Mutational analysis of a minibinder against a sigma-54 factor interaction domain

The target was a bacterial sigma-54 factor interaction domain-containing protein, represented by this sequence: MLKLVERVARSNAAVLTTGESGTGKELIARAIHHYSMRCSRAWVDLKCAMPPELLLESELFGYEKGALRGAAATKPGLLELSNTGSVFLDEIGELPPRMQVKLLSLDGEPYYRLGGTRKISVDSRVIAATNADLEKALKEGSFRRDLYHSVAQVEIKVPPLRERTADIAPLQMSAR

The starting design was a minibinder of 75 residues: MSFSEFLARYAGGMREVLYRIQKALGKPIPPEDVTEQEFVDAMREYFFGVTDPKFIEAYKQVYRAFMKAVKEEQQ

The predicted pose of the binder on its target:
Amino acid sequence: MLKLVERVARSNAAVLTTGESGTGKELIARAIHHYSMRCSRAWVDLKCAMPPELLLESELFGYEKGALRGAAATKPGLLELSNTGSVFLDEIGELPPRMQVKLLSLDGEPYYRLGGTRKISVDSRVIAATNADLEKALKEGSFRRDLYHSVAQVEIKVPPLRERTADIAPLQMSAR
Amino acid sequence: MSFSEFLARYAGGMREVLYRIQKALGKPIPPEDVTEQEFVDAMREYFFGVTDPKFIEAYKQVYRAFMKAVKEEQQ
Repeated sequence: MLKLVERVARSNAAVLTTGESGTGKELIARAIHHYSMRCSRAWVDLKCAMPPELLLESELFGYEKGALRGAAATKPGLLELSNTGSVFLDEIGELPPRMQVKLLSLDGEPYYRLGGTRKISVDSRVIAATNADLEKALKEGSFRRDLYHSVAQVEIKVPPLRERTADIAPLQMSAR
Repeated sequence: MSFSEFLARYAGGMREVLYRIQKALGKPIPPEDVTEQEFVDAMREYFFGVTDPKFIEAYKQVYRAFMKAVKEEQQ
């Protein structure tokens, strides 16, 4: 496991980690960033299962001053803050359909802050995690195939802790 | 859903919100001690003062999910 993580980390490929809840997918994602050429750059993480879609959207893409009632200042989105670094999208299978469309910007396509007119492009390494069966979701159409290809250029399947305890311990120590 | 599971599910942006609530209160938060108004006020600060009614309702929805997780853990 650790040798695979080190090898994958040296590229800029988007990585999808899959496996059961509590198997250390976040630790593996942090280890990928740690061993990457971006290790000294920003690490930005987000749980995609955040309940209100409105908050998820505003977190990811930010908003311009005055775009929302009471918005006294422009708030940069998490994608913008992750520029030249890494963005970790946890539970990516939980994304609402509209957000899946907007996250196609992970391919480097420009996007706008909410209420903005200036195009923003980011160069962020994408690391994602899910415990969902994305093959089933793709077949049923509940997860977009174009988004899948954007985030799953490399897949790492994390075995349950009952099968791989030795690998988990070293990764926990190295993920600092 | 237990409280630990709730935190794990929302750790990204929610971790920052919980940290700001804790800092504003001046001590570690037991989950049951956070009022809706305290939570809403912390969310508003995190979102740079946004008072849009849809955002206020969204903050309350997060609070209710948070408190539901707390009650389930107590059982």

The site on the target combined a nonpolar patch (M50, P51, P52, L54 and L55), a strand carrying D45 and K47, and a long loop containing Y63, L68, R69 and K75, with the acidic E59 on a helix nearby. In the starting model, the binder's fourth helix covered the patch, its third helix and the following loop met E59 and the target loop, and the end of its first helix reached the strand. All effects on binding described here, like the structures themselves, were predicted computationally and not measured at the bench. Each trial was made from, and compared with, the best design so far, called the current lead.

Trial 1 combined A8I and Y59H. The backbone of binder A8 had hydrogen-bonded to target K47, and binder Y59 had rested against target L55. The variant was predicted to bind far more weakly and could not be placed reliably on the target. The smaller, more polar histidine may have covered L55 poorly, although the bulk added at position 8 could equally have been responsible.

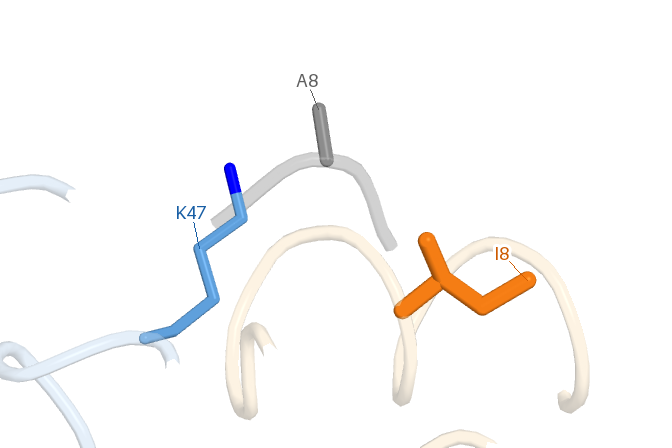
Binder mutation A8I near target K47, with the old side chain in gray, the new one in orange and the target in blue. These views use one predicted model apiece and draw its polar contacts as dashes; the text follows the consensus of the predictions, so the two can differ.

Trial 2 introduced V50I and F55S. Binder V50 had contacted target Y63, L68 and A71, while F55 had lain among target L54, L55, S58 and L68. The result was a large predicted loss, with no dependable binding orientation. Replacing a ring surrounded by leucines with a small hydroxyl side chain seemed the likelier cause, but the mutations were not separated.

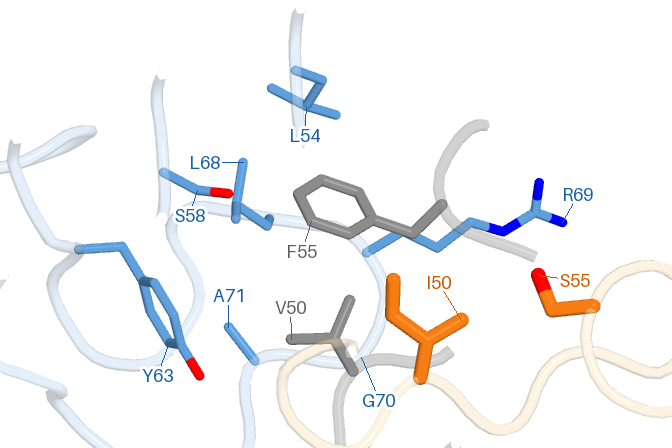
Binder mutations V50I and F55S with target L54, S58, Y63, L68 and A71.

In trial 3, G13E replaced a glycine that grazed target E59, and D52F replaced an aspartate whose backbone bonded to that of target R69. This was a much poorer predicted binder, and its position was uncertain. The new glutamate may have been repelled by E59, or the phenylalanine may have disturbed the binder loop.

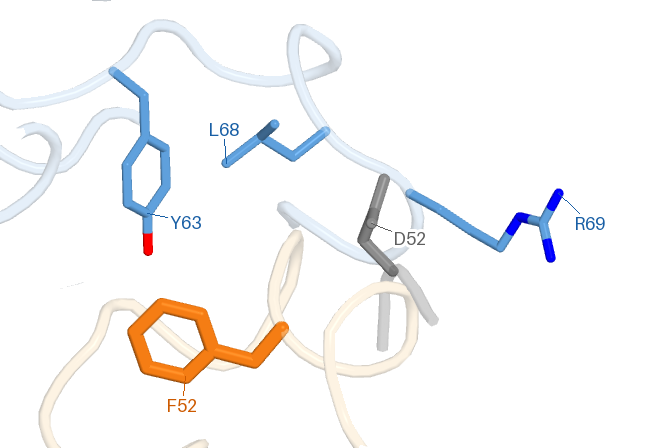
Binder mutation D52F beside target Y63, L68 and R69.

Trial 4 paired R15T with M43F. Binder R15 had formed a salt bridge with target D45 while lying near the positively charged target R30, and M43 had only brushed target L55. The pair was predicted to be tolerated, without displacing the current lead. T15 made no lasting contact, F43 remained marginal, and the bond from binder A8 to target K47 disappeared. Losing an attraction and a repulsion together may have left the balance nearly unchanged.

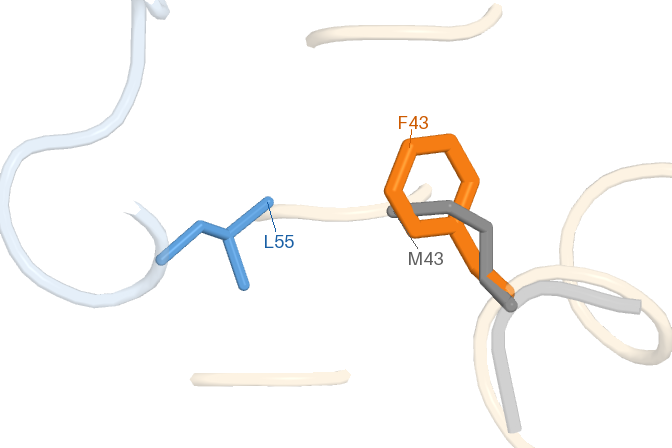
Binder mutation M43F next to target L55.

Trial 5 tested F48N and V62Y. Binder F48, in the loop after the third helix, had lain against target A73, T74 and K75, and V62, on the fourth helix, had touched target P52. The variant was predicted to bind more tightly and became the current lead. N48 made a backbone-to-backbone hydrogen bond with target A72, and Y62 spread across target M50, P51, P52 and L55. Binder D52 also settled against target R69, while A8 lost its bond to target K47. Wider coverage of the patch and closer pairing of the loops were both plausible sources of the gain.

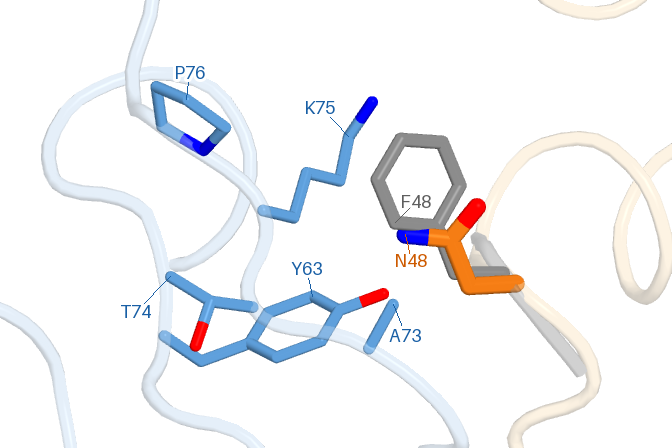
Binder mutation F48N with target Y63, A73, T74 and K75.

Trial 6 made G49T, at a loop glycine in faint contact with target G70, and Y59W, at the tyrosine resting on target L55. The combination was predicted to be severely damaging, and no well-defined complex emerged. The loop may have needed the flexibility of glycine, or tryptophan may have been too large for the space beside L55.

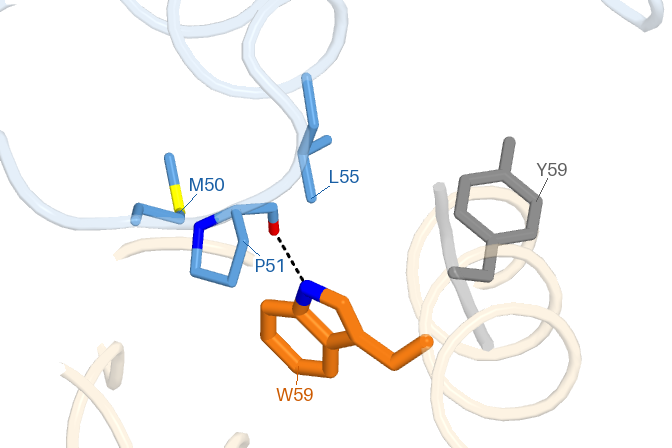
Binder mutation Y59W near target M50, P51 and L55.

Trial 7 combined T51Q and F66K. Binder T51 had shared a backbone hydrogen bond with target R69, and F66 had just reached target M50. A predicted loss followed. Q51 kept the bond, but K66 had no stable contact and binder Y62 came away from target L55. New hydrogen bonds from binder G12 to target D45 and from Y46 to target K75 evidently did not compensate. A charge at the edge of the nonpolar patch may have unsettled the fourth helix.

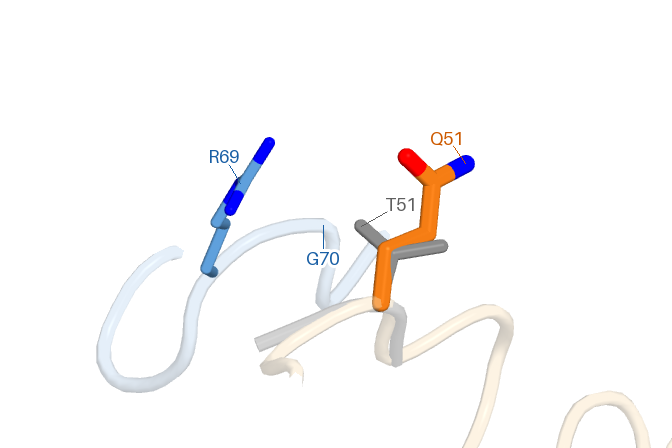
Binder mutation T51Q beside target R69 and G70.

In trial 8, D52R changed the residue that lay against target R69 and bonded to its backbone, and Y62F removed the hydroxyl from the ring covering target M50, P51, P52 and L55. The variant was predicted to bind much more weakly, with no trustworthy placement. Repulsion between the new arginine and R69 offered a simpler explanation than the missing hydroxyl, though neither was tested alone.

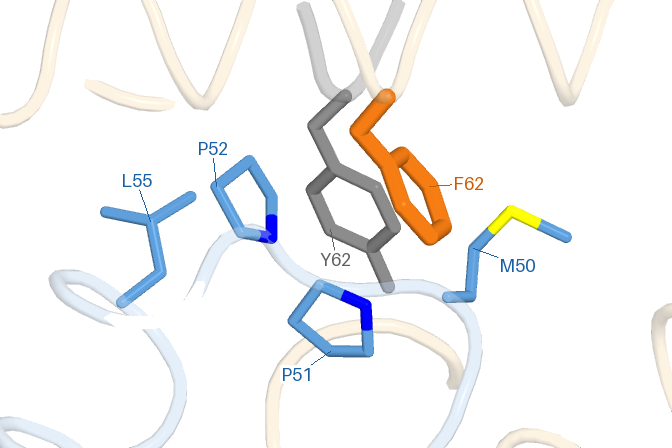
Binder mutation Y62F with target M50, P51, P52 and L55.

Trial 9 altered two rings on the fourth helix through F55Y and Y62H. The first had contacted target L54, L55, S58 and L68, and the second target M50, P51, P52 and L55. The predicted loss was large, and the binding mode was unresolved. Taken with trial 2, this suggested that the leucines around binder position 55 disfavored a hydroxyl group, although the histidine may have contributed.

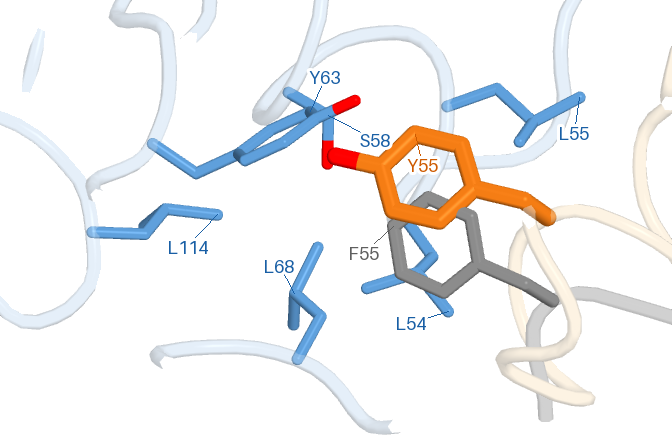
Binder mutation F55Y among target L54, L55, S58 and L68.

Trial 10 introduced M43K and K54R at binder residues that had only skimmed target L55 and L54, respectively. It yielded a far poorer predicted binder with no reliable orientation. Such light contacts did not explain the result. Since phenylalanine had been accepted at position 43, a nonpolar residue there may have supported the binder's own fold.

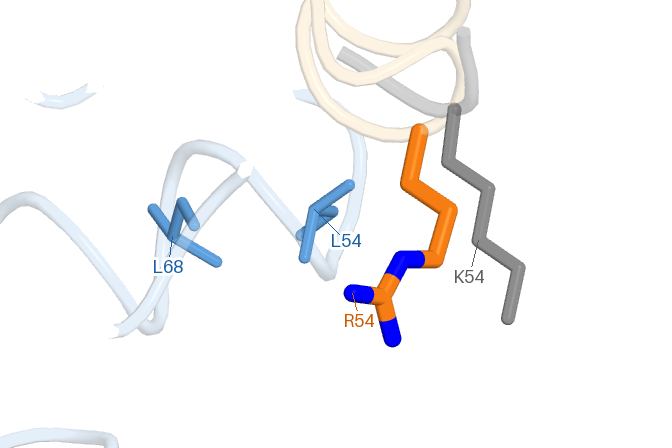
Binder mutation K54R near target L54 and L68.

Trial 11 placed A65P and A69G in the fourth helix, where both alanines had been in slight contact with target M50. These mutations were predicted to be highly damaging and left the complex poorly defined. Proline interrupts helical hydrogen bonding and glycine favors disorder, so the helix was probably destabilized.

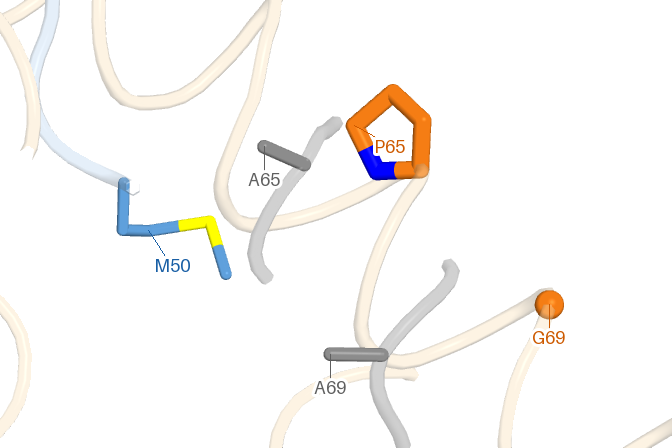
Binder mutations A65P and A69G next to target M50.

Trial 12 paired V50D with A65Y. Binder V50 had nestled against target Y63, L68 and A71, whereas A65 had scarcely reached target M50. Predicted binding was far weaker, and no new contacts could be assigned with confidence. Burying a carboxylate among largely nonpolar neighbors was probably costly, and the tyrosine may have added crowding.

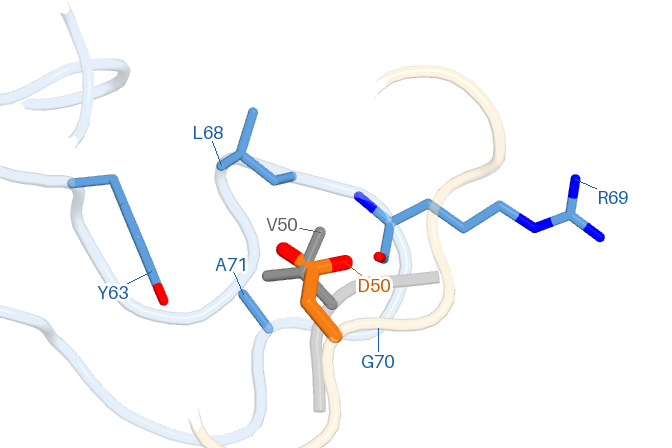
Binder mutation V50D with target Y63, L68 and A71.

In trial 13, K27R changed a loop residue with no persistent target contact, and Y62S removed the ring lying over target M50, P51, P52 and L55. Predicted binding was essentially unchanged, and the trial 5 design remained the current lead. R27 stayed out of the interface, S62 only grazed target P52 and L55, and binder D52 lost its packing against target R69. However, binder A11 now met target D45 and L46, and G12 bonded to the D45 backbone. Either these contacts offset the loss, or the ring had contributed less than its reach implied.

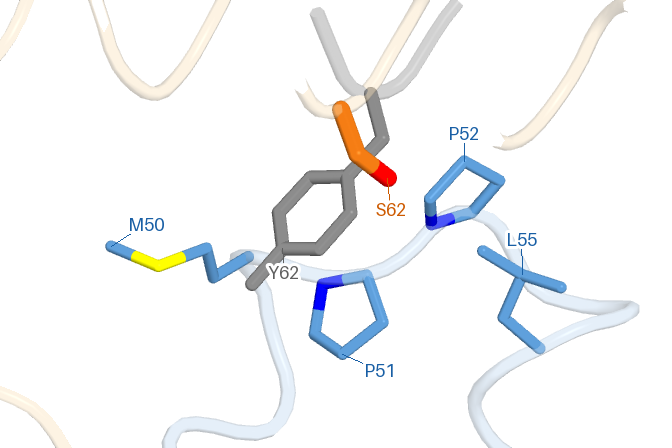
Binder mutation Y62S beside target M50, P51, P52 and L55.

Trial 14 tested Y10W and F47D. In the current lead, binder Y10 had no consistent target contact, while F47 lay against target L55, E59, Y63 and K75 and made a backbone hydrogen bond to Y63. The variant was predicted to bind far more tightly and became the current lead. W10 rested on target M50. D47 retained the backbone bond and packing with target Y63, added another hydrogen bond to it, and formed a salt bridge with target K75, despite lying near the like charge of target E59.

Binder V50 lost contact with target Y63, and the strand contacts of binder A11 and G12 appeared as in trial 13, where they had accompanied no net gain. The polar partners of D47, the broad indole on M50, or both therefore seemed the likelier explanation.

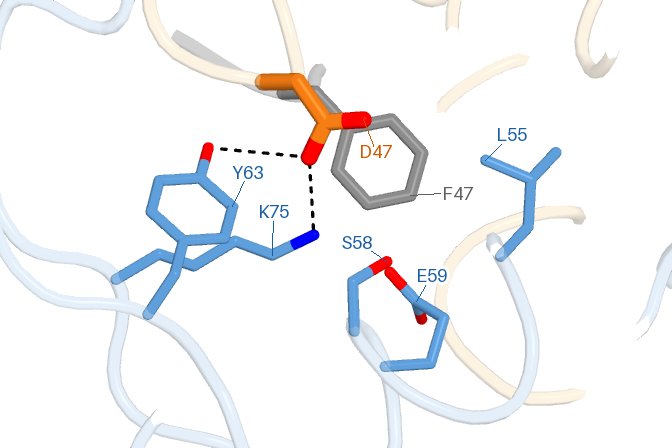
Binder mutation F47D with target L55, E59, Y63 and K75.

Trial 15 combined R9Q and L25H. Binder R9 by then only brushed target K47, and L25, on the second helix, had no regular contact with the target. The pair was predicted to be advantageous and was carried forward into the current lead. Q9 made a backbone hydrogen bond to K47, while H25 remained outside the interface. Removing a positive charge near the lysine may have eased the approach, although an indirect effect of H25 could not be excluded.

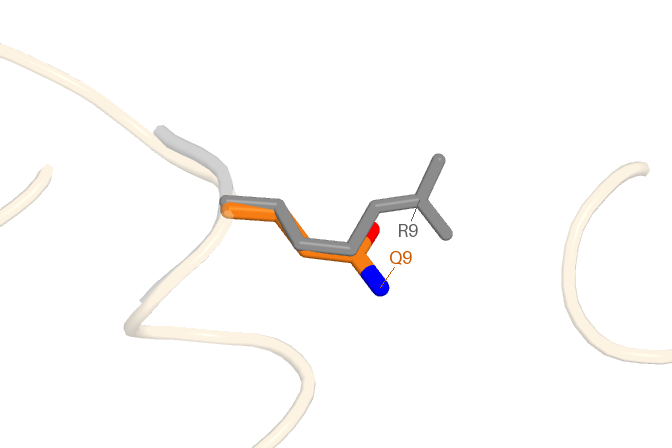
Binder mutation R9Q, with no target residue near enough to be drawn.

Trial 16 introduced D47Y and Y62E. Binder D47 had bonded to target Y63 and K75, and Y62 had covered target M50, P51, P52 and L55. The outcome was a large predicted loss, without a credible arrangement of the two chains. The salt bridge could no longer form, and a charged glutamate probably suited the nonpolar patch less well than the neutral serine of trial 13.

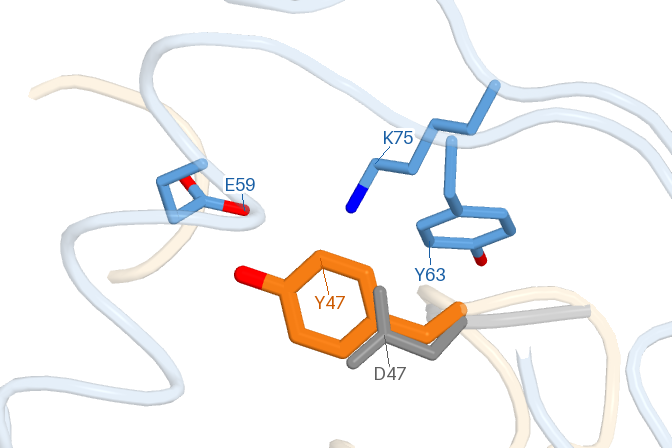
Binder mutation D47Y near target E59, Y63 and K75.

Trial 17 again applied D47Y to the partner of target Y63 and K75, now with Y59L at the residue resting on target L55. This variant was a poorer predicted binder than the current lead. L59 preserved the contact with L55. Y47 lay against target E59, Y63 and K75, hydrogen-bonded to E59 and kept the backbone bond to Y63, but lacked the salt bridge, which may have accounted for the loss. Because this complex remained well defined, Y62E seemed the likelier source of the greater disruption in trial 16.

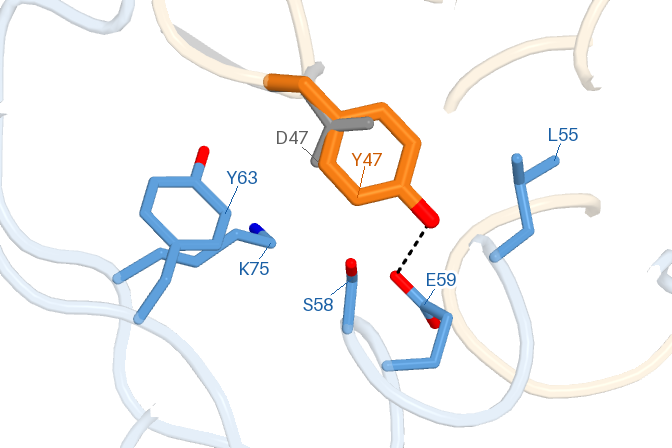
Binder mutation D47Y among target L55, S58, E59, Y63 and K75.

The best design overall was that of trial 15, carrying R9Q, Y10W, L25H, F47D, F48N and V62Y. It had a confidently modelled interface and was a far better predicted binder than the starting design. Its sequence was: MSFSEFLAQWAGGMREVLYRIQKAHGKPIPPEDVTEQEFVDAMREYDNGVTDPKFIEAYKQYYRAFMKAVKEEQQ

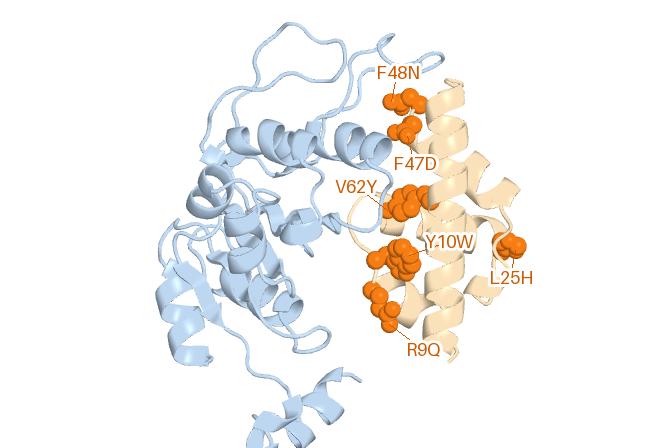
The whole final complex, with the target in pale blue, the binder in pale orange and the side chains that differ from the start as orange spheres.

Against this target, the predictions favored nonpolar coverage of the patch together with polar pairing along the loop and strand. On the nonpolar side, they favored binder F55 among the target leucines, V50 against target L68, tyrosine at position 59 on target L55, and W10 on target M50. Tyrosine at position 62 spanned the target prolines, though serine was tolerated in one pairing. On the polar side, they favored aspartate at binder position 47 for target Y63 and K75, asparagine at 48 along the target loop, and neutral glutamine at 9 near target K47. Backbone bonds from binder T51 and D52 to target R69, and from G12 to target D45, completed the arrangement.

The predictions disfavored hydroxyl-bearing residues at binder position 55, negative charge at 50 or 62, lysine at 43, bulky or positive residues at 52, histidine or tryptophan at 59, and helix-breaking residues in the fourth helix. Because every mutation was made with a partner, each of these single-position preferences remained an inference.